Side-chain swaps in a minibinder against an anti-sigma factor antagonist

The binder covers a largely hydrophobic patch of helices and adjoining loops, with charged residues along one rim, on an anti-sigma factor antagonist from Actinomycetes.

Target sequence, possibly one domain of the protein: MPNTFHCPLHVQREVDGLAVVVRAFGELDQDSVAQLSNELEVALAMATSPFPVVADLSGVTFFGSAGLNELLVRQRQARSARVPFRVVAAHRIVLRPIEASGLEQVLELYPDVDQALAAGHSGRTAG

Starting minibinder, 73 residues: LFPGFYFFYEAGDDDDDDKFYLYDYEDKEEYIFYFKDDKLIIVDKNGEKYIFPYEGGNLAYMFLLFRKYRRNR

The binder's first strand pairs with the backbone of target Phe63 and Ser65, while other binder side chains meet the helix running from target Arg92 to Ser101. All structures and binding changes here are computed, and none has been checked by experiment. Each mutant is made from, and compared with, the best design so far, called the baseline.

1. Swapping binder Phe8 to Glu is predicted to diminish binding. The ring, on the first strand, rests against target Phe62. The mutant cannot be placed reliably, so the reason is uncertain, but a carboxylate is probably a poor partner for that aromatic surface.

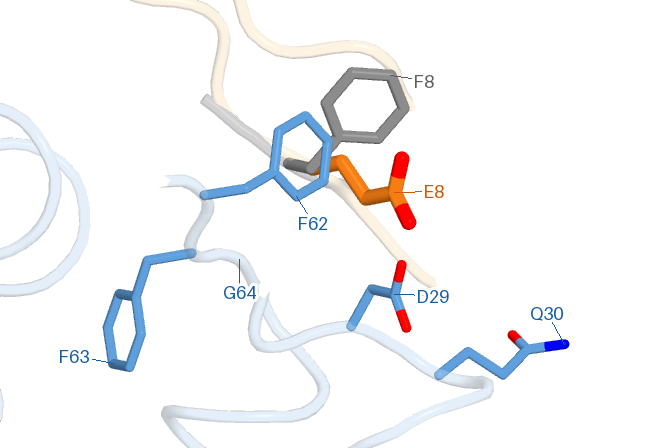
Phe8 to Glu near target Gln30, Phe62 and Phe63, with the old side chain gray, the new one orange and target residues blue. Throughout, dashed lines are the polar contacts of just the one model drawn; some don't hold up in repeat predictions, and the text doesn't count them.

2. Binder Leu59 to Thr leaves predicted binding about the same. This helix residue trades packing and a backbone hydrogen bond with target Ala100 for a threonine hydrogen bond to that residue's backbone. Packing elsewhere shifts too, and the gains and losses may cancel. Leucine stays.

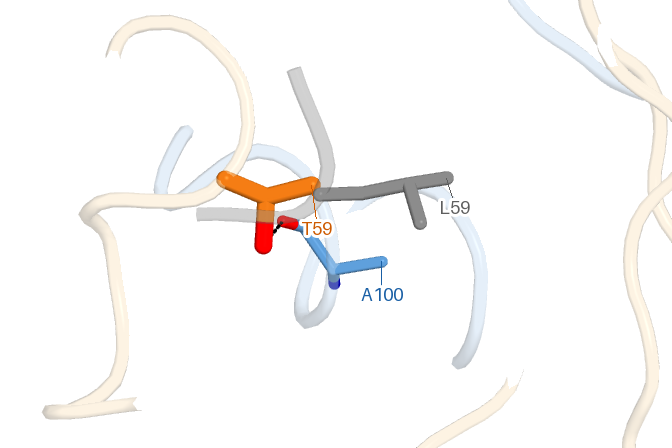
Leu59 to Thr beside target Ala100.

3. Together, binder Asp13 to Trp and Phe20 to Val are predicted to diminish binding sharply. Asp13, in a loop, has no lasting contact, whereas Phe20 on the second strand covers target Pro97 and Ala100. No dependable model of the complex emerges, and either swap could be responsible.

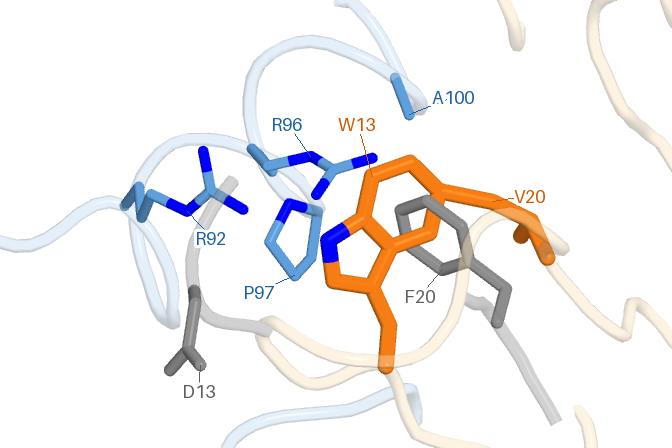
Asp13 to Trp and Phe20 to Val, with target Arg92, Arg96, Pro97 and Ala100.

4. Pairing binder Tyr9 to Gln with Asp18 to Glu is predicted to diminish binding greatly. Tyr9 lies against target Arg92, Ile93, Arg96 and Pro97, and loop residue Asp18 forms a salt bridge with target Arg96. Losing the ring seems more drastic than lengthening the acid, but the swaps are not separated and the mutant's placement is uncertain.

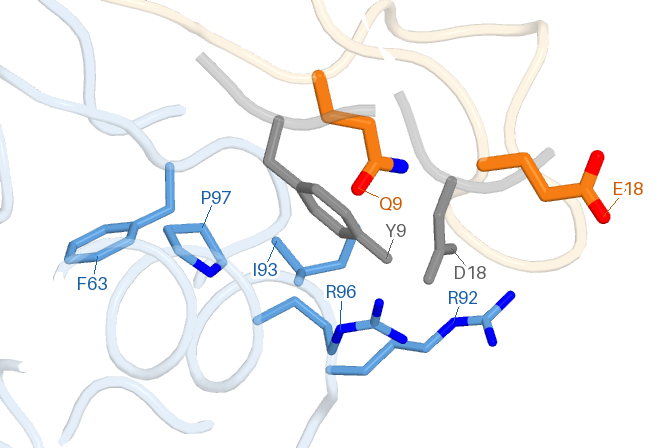
Tyr9 to Gln and Asp18 to Glu, laid onto the baseline pose near target Arg92, Ile93, Arg96 and Pro97.

5. Changing binder Ala11 to Ser makes little difference to predicted binding. Both small side chains reach from this loop to target Ile93, so the hydroxyl appears tolerated without adding anything. Alanine is retained.

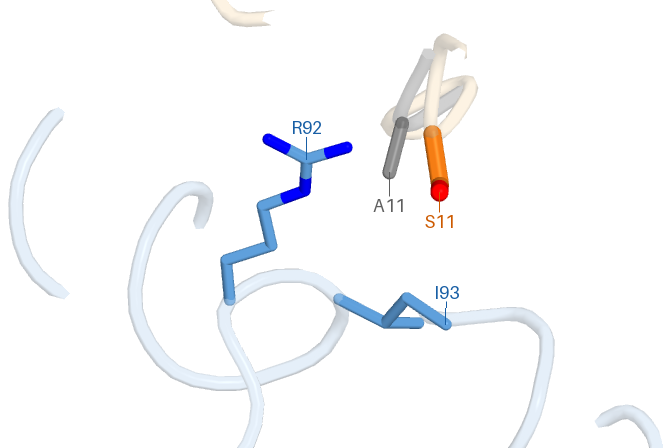
Ala11 to Ser beside target Arg92 and Ile93.

6. Binder Asp15 to Tyr with Gly56 to Lys is predicted to boost binding. Neither loop position holds the target steadily beforehand. Now Tyr15 lies along target Arg96 and hydrogen bonds to it, while Lys56 forms a salt bridge with target Glu104. Binder Phe35 and Tyr54 also engage target Ala100, as binder Phe2 loses some packing and binder Leu59 its backbone hydrogen bond. The credit cannot be divided, and both swaps enter the baseline.

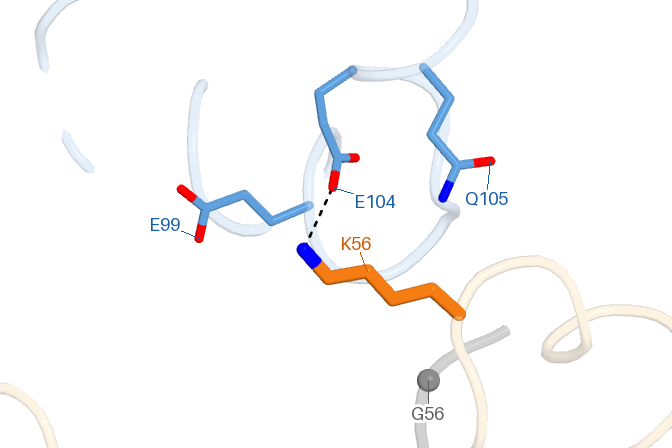
Gly56 to Lys near target Glu99, Glu104 and Gln105, with the old binder laid onto the new pose.

7. On its own, binder Asp13 to Tyr is predicted to diminish binding severely. The aspartate only grazes target Arg92, and the mutant has no trustworthy placement, so contacts explain little. The loop may need a small or acidic residue near the target's arginines, which would also fit the earlier tryptophan mutant.

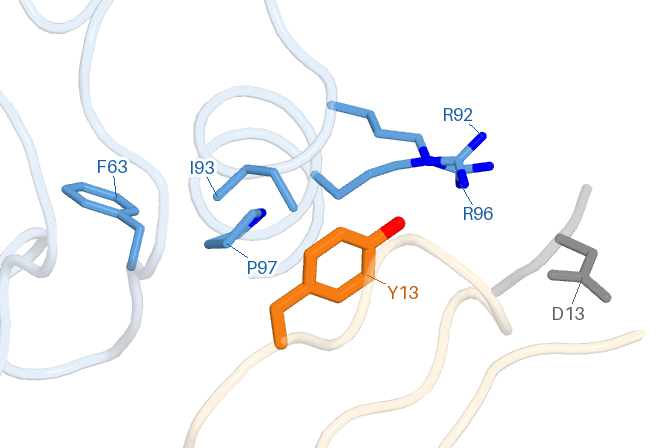
Asp13 to Tyr, laid onto the baseline pose near target Arg92, Ile93 and Arg96.

8. Swapping binder Tyr15 to Pro is predicted to boost binding. The hydrogen bond and packing with target Arg96 disappear, and proline merely brushes target Arg92, so the contacts do not account for the gain. Proline restricts the backbone and may steady the loop in a useful shape. Pro15 is carried forward.

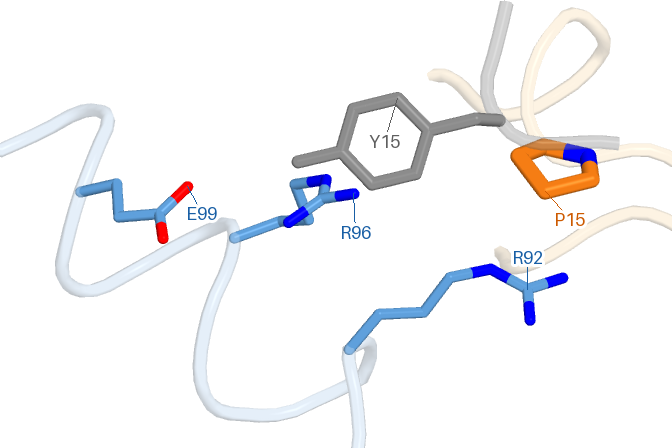
Tyr15 to Pro, with target Arg92, Arg96 and Glu99.

9. Binder Tyr9 to Phe gives a predicted boost in binding. The residue keeps its backbone hydrogen bond to target Phe63 and its seat among target Arg92, Ile93, Arg96 and Pro97. Only the hydroxyl goes, so the inference is that these hydrophobic residues and arginine stems prefer a ring with no polar group to strip of water. Phe9 joins the baseline.

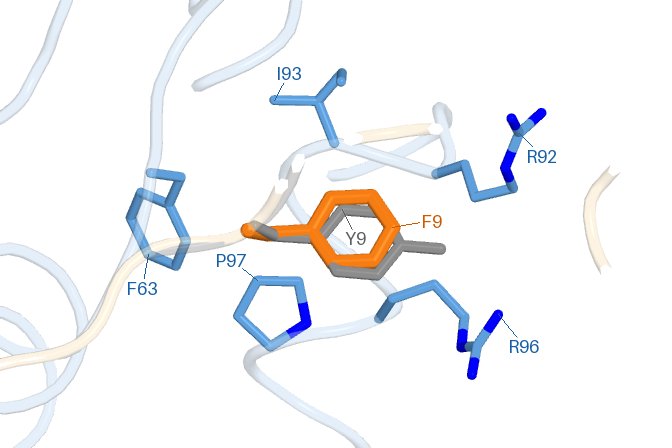
Tyr9 to Phe among target Phe63, Arg92, Ile93, Arg96 and Pro97.

10. Changing binder Lys56 to His is predicted to diminish binding strongly. The salt bridge to target Glu104 becomes a hydrogen bond, and the ring leans on target Glu99. Histidine is shorter and mostly neutral, so it probably complements this acidic corner less well, although packing also rearranges elsewhere.

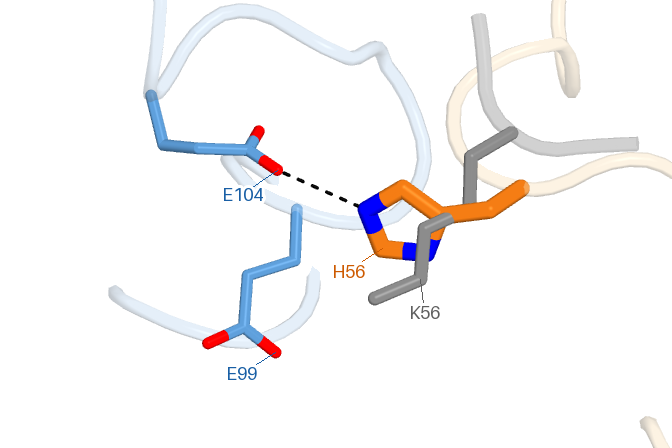
Lys56 to His near target Glu99 and Glu104, with the old binder laid onto the new pose.

11. With binder Leu1 to Asn, predicted binding is essentially unchanged. Packing against target Leu68, Leu72 and Leu103 is lost, while the backbone hydrogen bond to target Asn69 survives. A chain end may be too mobile to earn much from hydrophobic contact. The baseline keeps leucine.

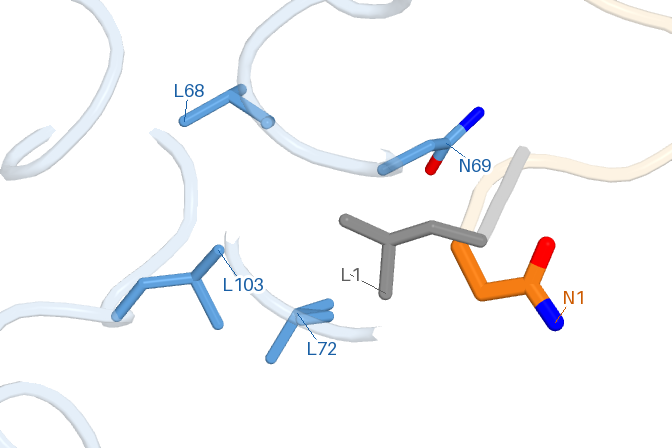
Leu1 to Asn, with target Leu68, Asn69, Leu72 and Leu103.

12. Binder Leu59 to Thr, made on the current baseline, is predicted to diminish binding. Threonine again replaces packing on target Ala100 with a hydrogen bond to its backbone. The same swap is neutral in the starting design, so its cost seems to depend on the surrounding residues, in a way the contacts leave unclear.

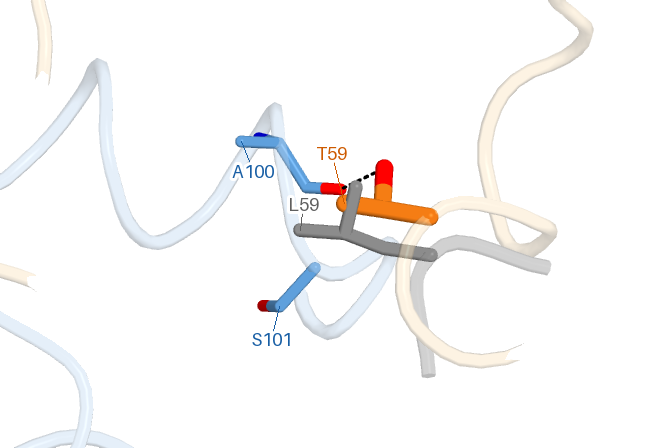
Leu59 to Thr beside target Ala100 and Ser101.

13. Swapping binder Ala11 to Tyr is predicted to diminish binding greatly. Alanine sits just within reach of target Arg92 and Ile93, and tyrosine settles against that arginine. The added contact does not explain a loss, but with serine tolerated earlier, the likely problem is bulk distorting the loop.

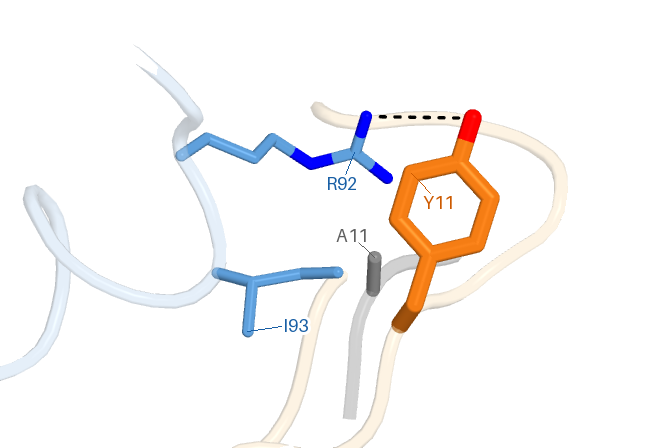
Ala11 to Tyr beside target Arg92 and Ile93.

14. For binder Phe7 to Lys, binding is predicted to diminish steeply. Phe7 hydrogen bonds through its backbone to target Ser65 and lays its ring over that residue and target Leu68. The mutant's position is unresolved, but a charge on this hydrophobic spot could cost the packing and unsettle the strand pairing.

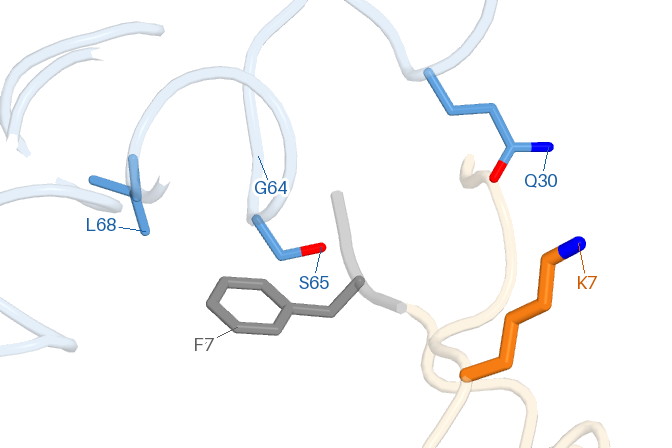
Phe7 to Lys, laid onto the baseline pose near target Gly64, Ser65 and Leu68.

15. Binder Phe2 to Ser is predicted to diminish binding by a wide margin. The ring touches target Ser101, whereas serine finds no stable partner. Binder Leu1 also loses its hydrogen bond to target Asn69, and binder Phe7 its packing on target Ser65, suggesting that the ring helps position the binder's N-terminal segment.

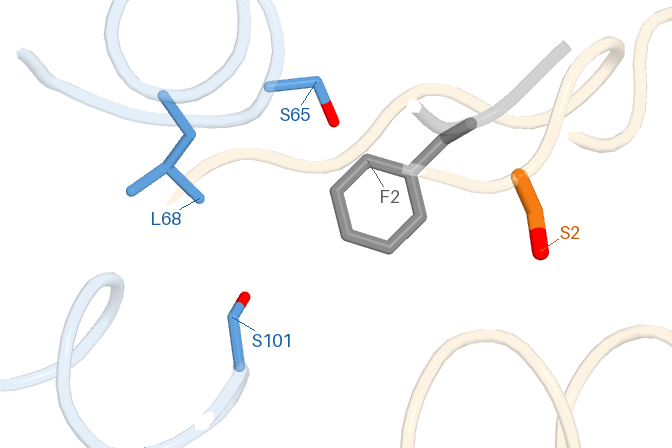
Phe2 to Ser, with target Ser65, Leu68 and Ser101.

16. Made alone, binder Phe20 to Val is predicted to diminish binding sharply. Phenylalanine spans target Arg96, Pro97 and Ala100, and valine, apparently too short, holds none of them. New backbone hydrogen bonds from binder Gly57 to target Glu99 and Ala100 do not make up the loss.

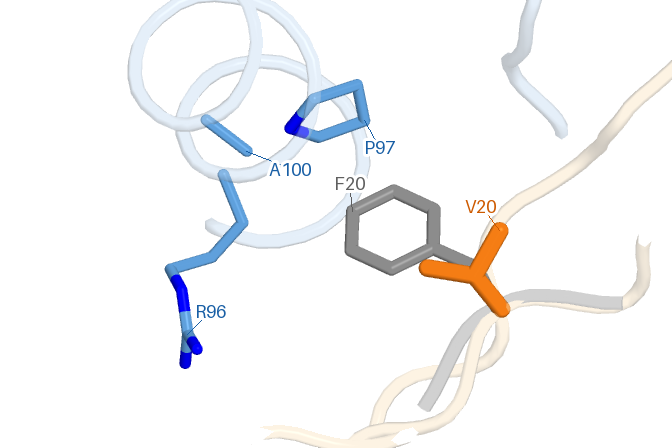
Phe20 to Val facing target Arg96, Pro97 and Ala100.

17. Binder Tyr54 to Ile leaves predicted binding roughly level. This loop residue gives up its hydrogen bond to the backbone of target Ala100, and binder Lys56 loses its salt bridge to target Glu104. Losing that bridge may therefore be only part of the trouble with histidine at binder position 56. Tyrosine stays.

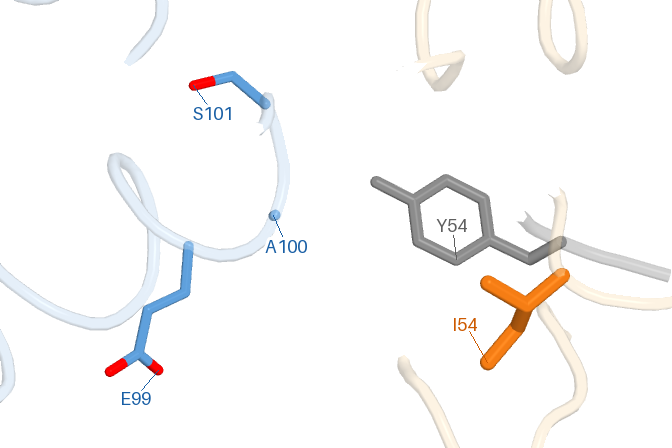
Tyr54 to Ile near target Glu99, Ala100 and Ser101.

18. Combining binder Pro15 to Lys with Tyr25 to Thr is predicted to diminish binding. Lysine lies against target Arg92, bringing like charges together, while threonine drops the tyrosine's hydrogen bond to target Gln30. Repulsion, a looser loop or the missing bond could each contribute.

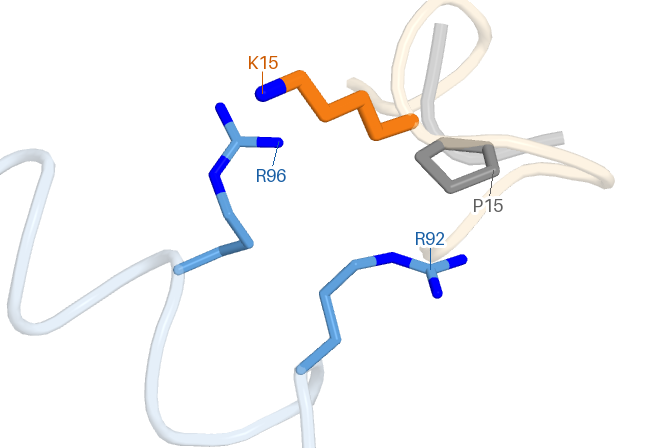
Pro15 to Lys near target Arg92 and Arg96.

The best design is mutant 9, which is predicted to bind far better than the start and has a confidently modelled interface. Its net swaps are Tyr9 to Phe, Asp15 to Pro and Gly56 to Lys.

Final sequence: LFPGFYFFFEAGDDPDDDKFYLYDYEDKEEYIFYFKDDKLIIVDKNGEKYIFPYEKGNLAYMFLLFRKYRRNR

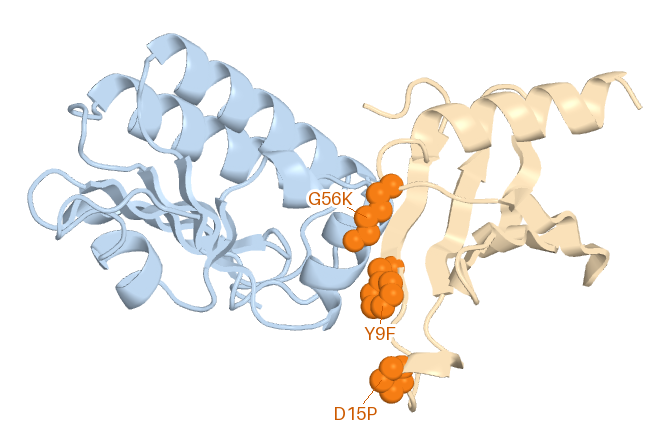
The final complex, with the target pale blue, the binder pale orange and side chains that differ from the start as orange spheres.

Against this target, the predictions favor a binder strand paired with the backbone of target Phe63 and Ser65, carrying phenylalanines at binder positions 7, 8 and 9. They also favor large hydrophobic rings at binder position 20, over target Pro97 and Ala100, and at binder position 2. At the rim, the preferred design sets binder Lys56 beside target Glu104 and keeps binder Asp18 by target Arg92 and Arg96, though that aspartate is never varied alone. Proline suits binder position 15, and leucine is the safer choice at 59, while binder positions 1 and 54 each tolerate a substitution. The changes to avoid, by these predictions, are charges at binder positions 7 and 8, small side chains at 2 and 20, bulky aromatics at 11 and 13, and histidine at 56.